Student: How can a nanobody grip a site that mixes greasy and charged side chains on helices with a stretch of strand? The target is the addiction module toxin RelE, from the Bacteroidota/Chlorobiota group.

Target sequence: MAKRVIWSHQAHINRKEILQYWNERNKSNQYSRKLNELIKNAVIQISIFPKIGIPTDFEDVRCKTLKDYRIFYKEESDTISILSIWDCRKNPDEIKKIL

Starting nanobody: QVQLQESGGGLVQAGGSLRLSCAASGTTSSINLMGWYRQAPGKERELVAGIFRNGSILYADSVKGRFTISRDNAKNTVYLQMNSLKPEDTAVYYCAVIRVRFFGGSGDYYYWGQGTQVTVSS

The two are predicted to dock like this:
């Protein structure tokens, strides 16, 4: 059964910033609308298959790759928490600040 | 609001086939996944098959190669063709819709049909 999904404040900000970056870079929302749909689909997949992401160094935290991004999430008994969406090209040590 | 109407369940012998249909009505423009779950007595509800808005398809491993999900966008209807049915496929089959929302920190919204019984006899 798909678990209930909760978005953290940080993950919400990450999503908005990612979409805004592409809107500004492309001067169009065509790609960002497509990317937002892919993010929603990935989150649905996580909710149905919580073990789909690979484990991380943080307890109960897994990550699923989507294009140049990683979606970090935590599985709990009845819920999935979306913790952050991270640009894979950024310094990995900075991920610890938002997890 | 989304309303879901399932049909097509029934009793069939092992090796047989059934076709389920589910029509969605109401606010359907933001549906992210539409598909089928099933629940056998004493078991948890599990995904059977789903179609994302972009056309990507999911199947449970236990039904791959035997079940086929398809969609008629003009009718907002999904179909589940179930072939080579086994007794272990016996369950109530629920049409399901998932809509993702981001406002207020809300989680996903799940909409369920009433369910249709599928019984596969030996």
């Amino acid at each position: 059964m798909a678990k209930r999904v909760i978005w953290s404040h940080q993950a919400h900000i990450n999503r908005k910033e990612i979409l805004q970056y592409w809107n500004e870079r492309n001067k169009s929302n065509q790609y960002s609308r497509k990317l937002n749909e892919l993010i929603k689909n990935a989150v649905i997949q996580i909710s149905i298959f919580p073990k789909i992401g690979i484990p991380t160094d943080f307890e109960d935290v897994r990550c699923k790759t989507l294009k140049d991004y990683r979606i970090f999430y935590k599985e709990e008994s009845d819920t999935i928490s979306i913790l952050s969406i991270w640009d894979c090209r950024k310094n990995p040590d900075e991920i610890k600040k938002i997890l | 609001q989304v309303q879901l109407q399932e049909s097509g369940g029934g009793l069939v012998q092992a090796g047989g086939s059934l076709r389920l249909s589910c029509a969605a009505s109401g606010t359907t423009s933001s549906i992210n996944l539409m598909g089928w779950y099933r629940q056998a007595p004493g078991k948890e509800r599990e995904l059977v098959a789903g179609i994302f808005r972009n056309g990507s398809i999911l199947y449970a491993d236990s039904v791959k190669g035997r079940f086929t999900i398809s969609r008629d966008n003009a009718k907002n209807t999904v179909y589940l063709q179930m072939n080579s049915l086994k007794p272990e496929d016996t369950a109530v089959y629920y049409c399901a819709v998932i809509r993702v929302r981001f406002f207020g920190g809300s989680g996903d919204y799940y909409y369920w049909g009433q369910g249709t019984q599928v019984t596969v006899s030996s």

Tutor: It has to cover nonpolar surface without stranding polar groups away from water. All structures here are modelled, and every effect on binding is a computed judgement of the interface, not a measurement. Numbering runs sequentially along each chain, with no antibody scheme. Each step changes the binder and is compared with the reference, the best design so far.

Student: What does p.Phe52Met + p.Arg53Tyr do in CDR2?

Tutor: Predicted binding is much weaker. Phe52 lies against the target's Asn41, Ile44 and Gln45, and Arg53 forms a salt bridge with its Glu37. The variant has no reliable pose, so its contacts are unknown. The starting design remains the reference.

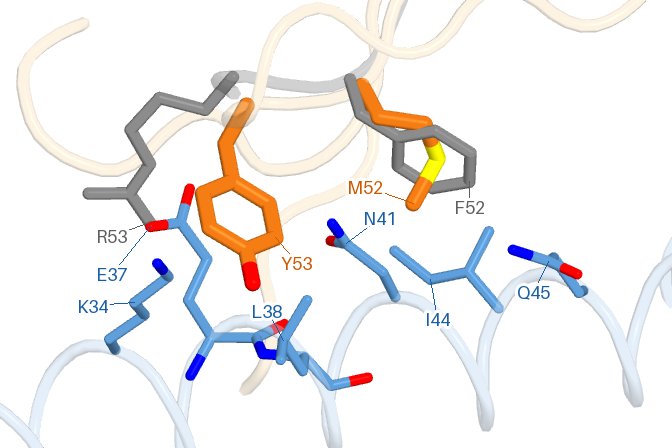
p.Phe52Met + p.Arg53Tyr overlaid on the earlier pose near target Glu37, Asn41, Ile44 and Gln45, with old side chains gray, new ones orange and target residues blue. Dashes in these pictures mark polar contacts in a single prediction; some don't hold up in repeat predictions, and the text doesn't count them.

Student: And p.Met34Arg + p.Phe103Glu?

Tutor: The predicted effect is positive, and this becomes the reference. Neither position, in CDR1 and CDR3 respectively, touches the target consistently before or after, so contacts don't explain the gain.

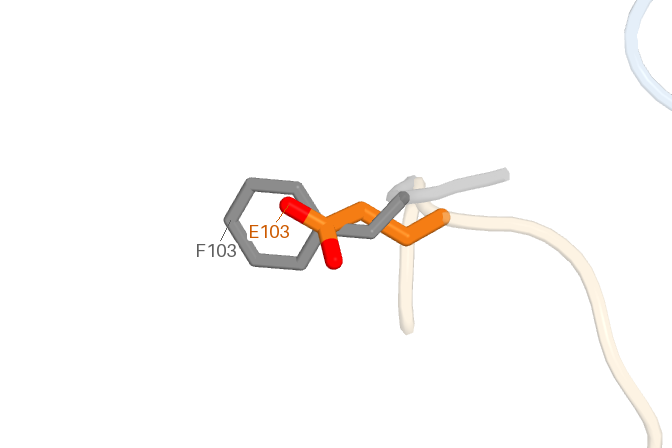
p.Phe103Glu, with no target residue near enough to show.

Student: What about p.Asn32Thr in CDR1?

Tutor: It is predicted to bind worse and is dropped. Asn32 rests on the target's Ile44, while threonine also reaches Lys40. Touching more of the target evidently need not help.

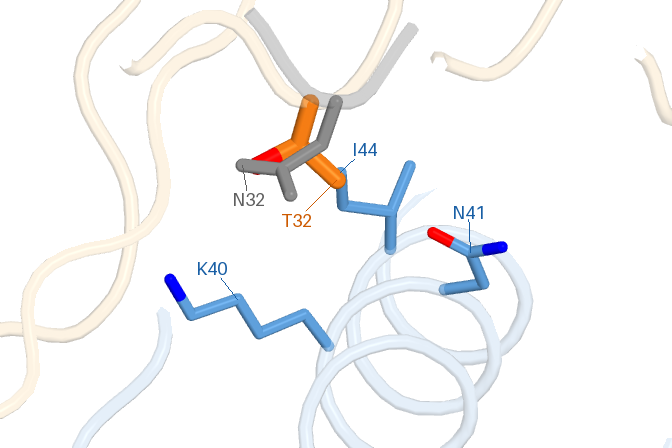
p.Asn32Thr beside target Lys40, Asn41 and Ile44.

Student: How does p.Ile57Leu fare?

Tutor: Predicted binding is essentially unchanged, so Ile57 stays. Neither isomer makes lasting contact with the target from this CDR2 position.

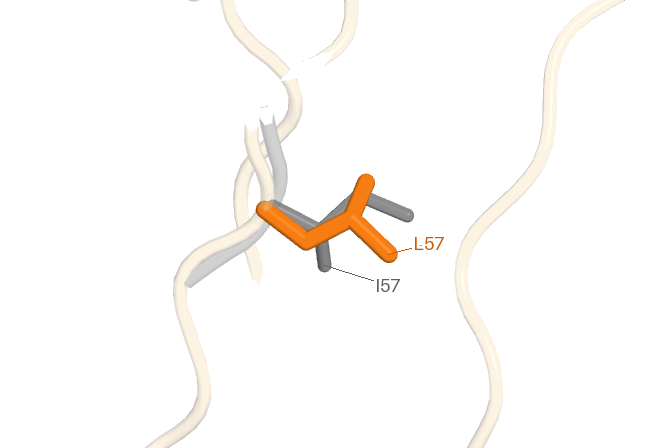
p.Ile57Leu, with no target residue within drawing range.

Student: And p.Leu33Val + p.Phe52Asp?

Tutor: This is expected to be a far weaker binder, and we discard it. Leu33 in CDR1 and Phe52 both cover the target's Ile44, and the variant has no trustworthy pose. Shortening one and charging the other plausibly spoils that nonpolar cover.

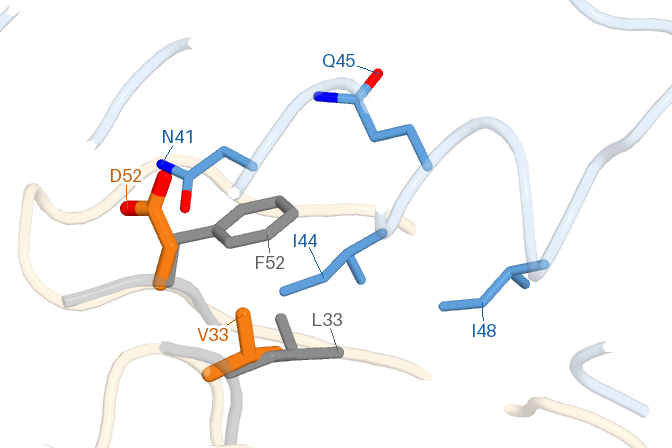
p.Leu33Val + p.Phe52Asp overlaid on the earlier pose near target Asn41, Ile44, Gln45 and Ile48.

Student: What happens with p.Asp108Leu in CDR3?

Tutor: Predicted binding is much stronger, making this the reference. In the outgoing reference Asp108 has no stable contact, whereas leucine settles against the target's Val5 and Ile44, although the binder's Asn32 leaves Ile44. A hydrocarbon side chain probably suits this greasy patch better than a carboxylate, which is costly to pull from water.

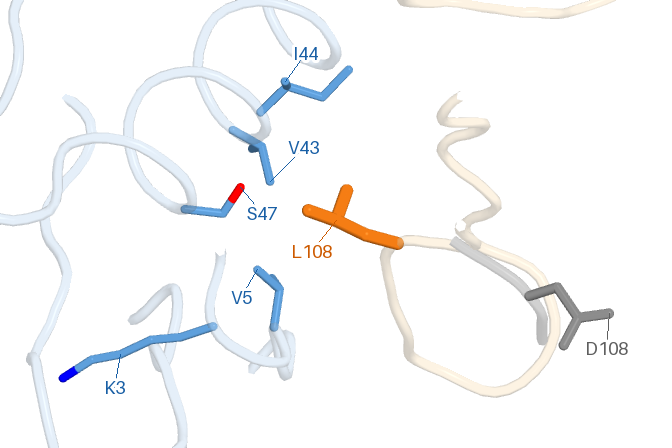
p.Asp108Leu near target Val5, Val43 and Ile44, with the old binder overlaid on the new pose.

Student: And p.Phe52His?

Tutor: It is predicted to bind far worse, so Phe52 stays. Histidine hydrogen-bonds to the target's Asn41 but gives up Ile44 and Gln45. The pose shifts, and the binder's Leu108 also leaves Ile44. A smaller, polar ring seems a poor substitute for phenylalanine's nonpolar face.

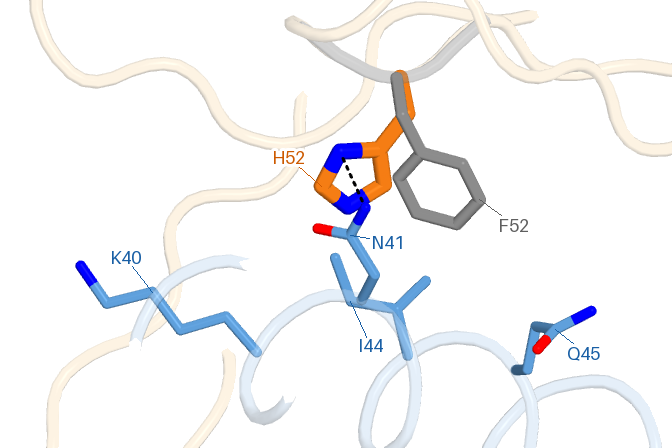
p.Phe52His beside target Asn41, Ile44 and Gln45.

Student: What of p.Leu33Met + p.Gly107Tyr?

Tutor: The predicted effect is neutral, and the reference holds. Met33 keeps the target's Ile44 and adds Ile48. In CDR3, Gly107 only grazes the target's Val5, while Tyr107 pairs backbones with it, lies against Ile6, Trp7 and His12, and hydrogen-bonds to His12. The binder's Leu108 loses Ile44, and the added contacts bring no net gain.

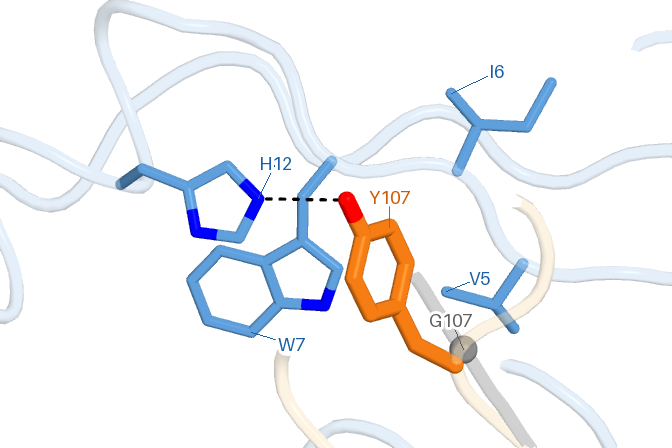
p.Gly107Tyr beside target Val5, Ile6, Trp7 and His12.

Student: And p.Arg53Leu + p.Leu58Tyr, both in CDR2?

Tutor: Predicted binding is far weaker, so neither is kept. Leu53 cannot form the salt bridge to the target's Glu37, though the binder's Asn32 now hydrogen-bonds there. Leu58 contacts the target's Gln45 and Phe49, but tyrosine keeps only Phe49, which the binder's framework Leu47 loses. The larger ring may fit badly, but the pair's effects can't be separated.

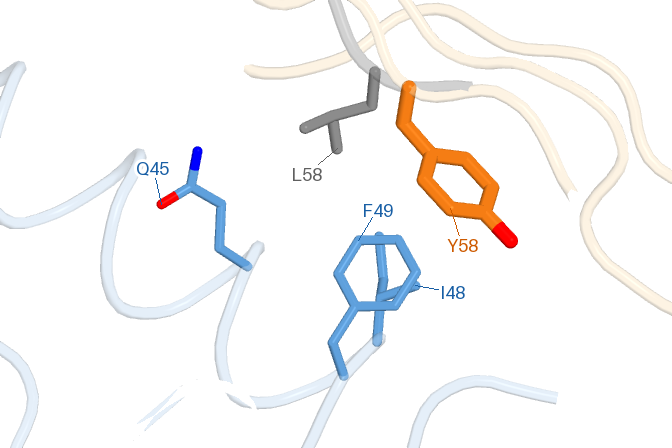
p.Leu58Tyr beside target Gln45, Ile48 and Phe49.

Student: How about p.Asn32Glu + p.Phe52Thr?

Tutor: The predicted effect is strongly negative, and both are dropped. Asn32 now rests on the target's Lys40; glutamate touches Lys40 and Ile44 without forming a salt bridge. Thr52 merely brushes the target's Asn41 and Ile44, and the binder's Leu47 and Leu58 lose contacts too. Threonine is probably too small to replace the ring.

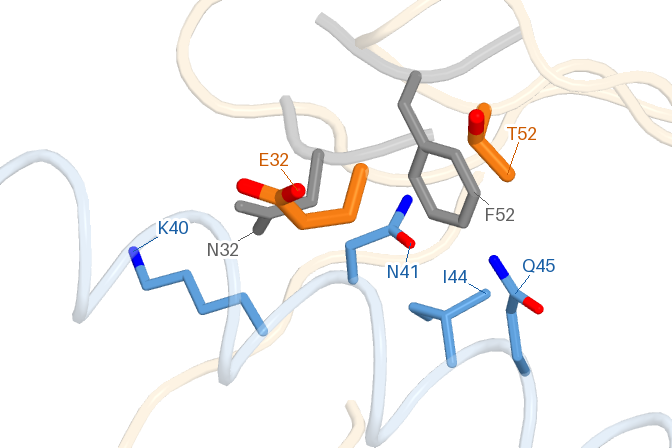
p.Asn32Glu + p.Phe52Thr near target Lys40, Asn41, Ile44 and Gln45.

Student: What does p.Arg53Glu do?

Tutor: It is predicted to bind about equally well, and the reference stands. The salt bridge to the target's Glu37 disappears, while the binder's Ser106 gains a hydrogen bond to the target's His12. Tolerating charge reversal suggests the bridge is dispensable, which points toward the partner changes in the earlier Arg53 pairs.

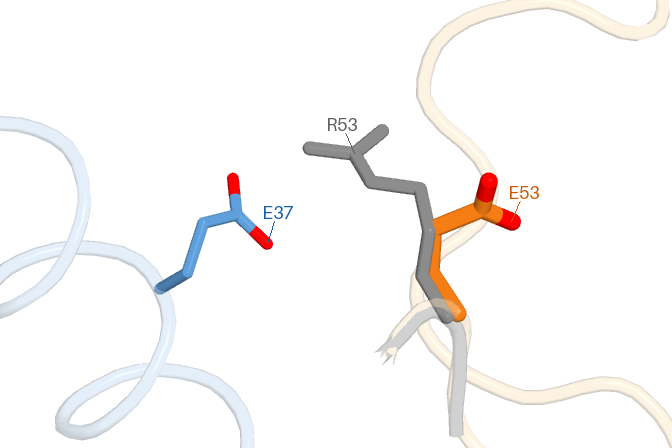
p.Arg53Glu near target Glu37.

Student: And p.Ser56Gly + p.Ser106Arg?

Tutor: Predicted binding hardly moves, so neither is adopted. Position 56 in CDR2 has no regular contact either way. Ser106 in CDR3 skims the target's Val5, Trp7 and His12; arginine skims only Val5 and finds no charged partner.

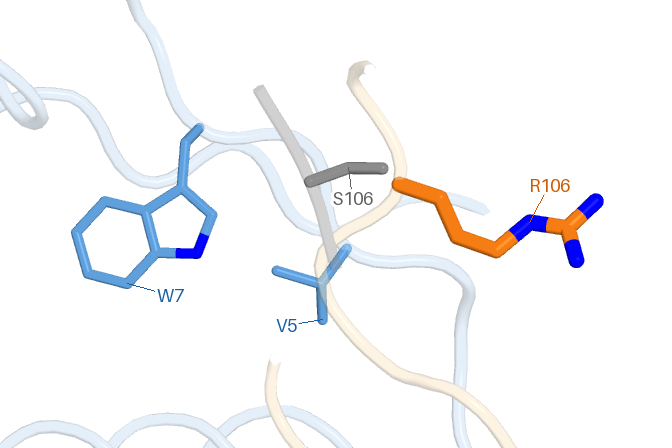
p.Ser106Arg near target Val5 and Trp7.

Student: What about p.Phe52Leu + p.Phe102Gly?

Tutor: This is expected to be a much weaker binder and is set aside. Leu52 keeps the ring's contacts, but glycine abandons the target's Trp7, Arg15 and Lys40, which Phe102 in CDR3 covers. The binder's Leu33, Ile98 and Leu108 all leave the target's Ile44. Phe102 may anchor the loop, though it isn't changed alone.

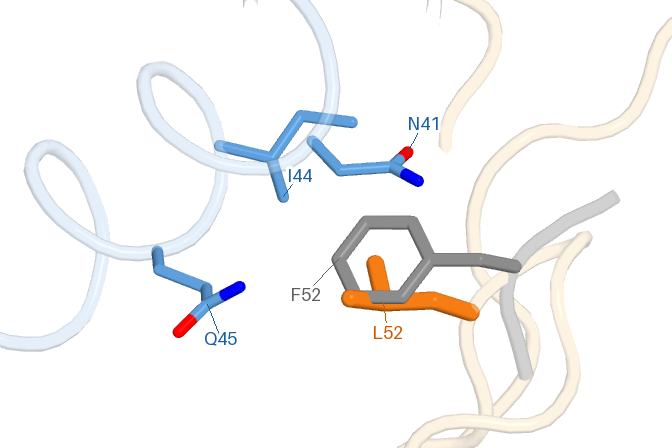
p.Phe52Leu beside target Asn41, Ile44 and Gln45.

Student: And p.Phe52Gln + p.Phe102Gln?

Tutor: It is predicted to bind worse, so both rings stay. Gln52 hydrogen-bonds to the target's Gln45 and Asn41 backbone but loses Ile44. Gln102 retains the ring's partners and adds hydrogen bonds to the target's Asn36 and, through backbone, His12. These bonds apparently don't repay the lost nonpolar surface.

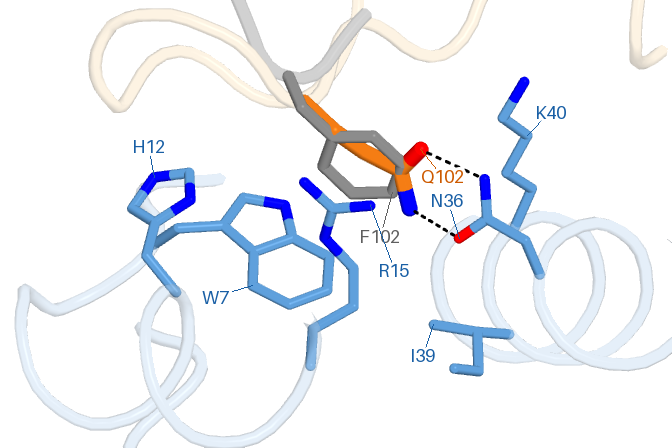
p.Phe102Gln among target Trp7, His12, Arg15, Asn36 and Lys40.

Student: How does p.Leu58Arg + p.Gly105Tyr fare?

Tutor: Predicted binding is much weaker, and the reference is retained. Arg58 trades packing against the target's Gln45 and Phe49 for a hydrogen bond to Gln45, and the binder's Leu47 again loses Phe49. In CDR3, Gly105 grazes the target's Trp7, and tyrosine only grazes Val5 and Ile6. Uncovering Phe49 is a plausible cost, though either change could contribute.

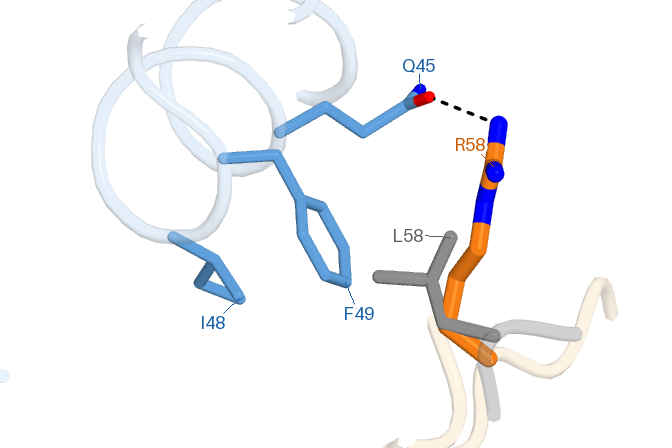
p.Leu58Arg beside target Gln45, Ile48 and Phe49.

Student: And p.Ser106Asp + p.Tyr110Lys in CDR3?

Tutor: The predicted effect is negligible, so we keep neither. Unlike serine, Asp106 lies against the target's Arg4 and hydrogen-bonds to its Val5 backbone. Lys110 loses tyrosine's contact with the target's Ala2. A gain and a loss may cancel, or both may matter little.

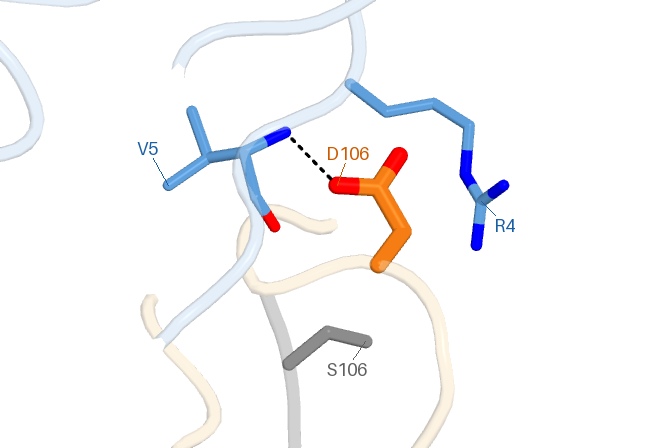
p.Ser106Asp near target Arg4 and Val5, with the old binder overlaid on the new pose.

Student: What does p.Asn32Asp + p.Ser106Glu do?

Tutor: It is predicted to bind better and becomes the reference. Asp32 turns simple contact with the target's Lys40 into a salt bridge, and Glu106 forms another with its Arg4, where serine had only glancing contacts nearby. The binder's Arg101 and Gly107 gain backbone hydrogen bonds to the target's Trp7 and Val5, although its Leu47 loses Phe49 and its Leu108 loses Ile44. Complementary charge probably helps, but neither acid can take sole credit.

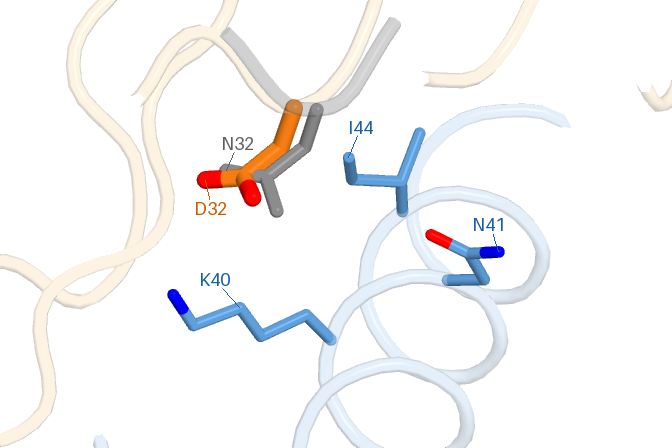
p.Asn32Asp beside target Lys40, Asn41 and Ile44.

Student: Which design is best overall?

Tutor: That one, carrying p.Asn32Asp + p.Met34Arg + p.Phe103Glu + p.Ser106Glu + p.Asp108Leu. Its modelled interface is confident, and it is predicted to bind far better than the start.

Final nanobody: QVQLQESGGGLVQAGGSLRLSCAASGTTSSIDLRGWYRQAPGKERELVAGIFRNGSILYADSVKGRFTISRDNAKNTVYLQMNSLKPEDTAVYYCAVIRVRFEGGEGLYYYWGQGTQVTVSS

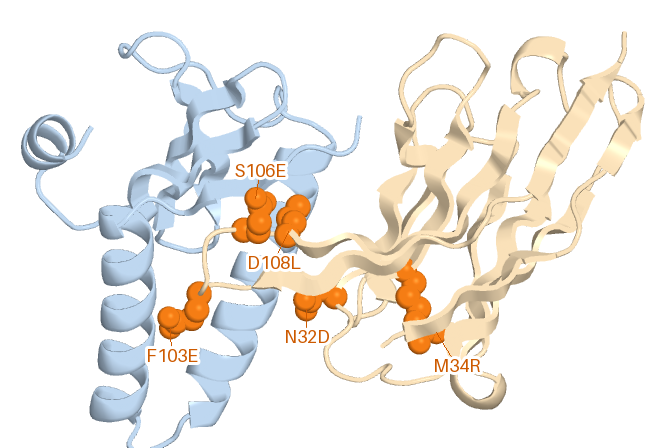
The whole final complex, with the target pale blue, the binder pale orange and side chains that differ from the start as orange spheres.

Student: So what does this target want from a binder?

Tutor: The predictions favor nonpolar cover flanked by acids. The binder's Leu33, Phe52, Ile98 and Val100 gather around the target's Ile44, while its Leu47 and Leu58 cover Ile48 and Phe49. Every variant lacking Phe52 is predicted to bind worse, although only histidine is tried alone.

In CDR3, the predictions favor Phe102 against the target's Trp7, Arg15 and Lys40, and backbone pairing with its strand. Leucine at binder position 108 gives the clearest single predicted gain, with the target's Val5 a steadier partner than Ile44. Together, the binder's Asp32 and Glu106 suit the target's Lys40 and Arg4.

They argue against small or polar replacements for Phe52 and, less firmly, against replacing Phe102 or Leu58. Above all, avoid trading nonpolar packing for hydrogen bonds.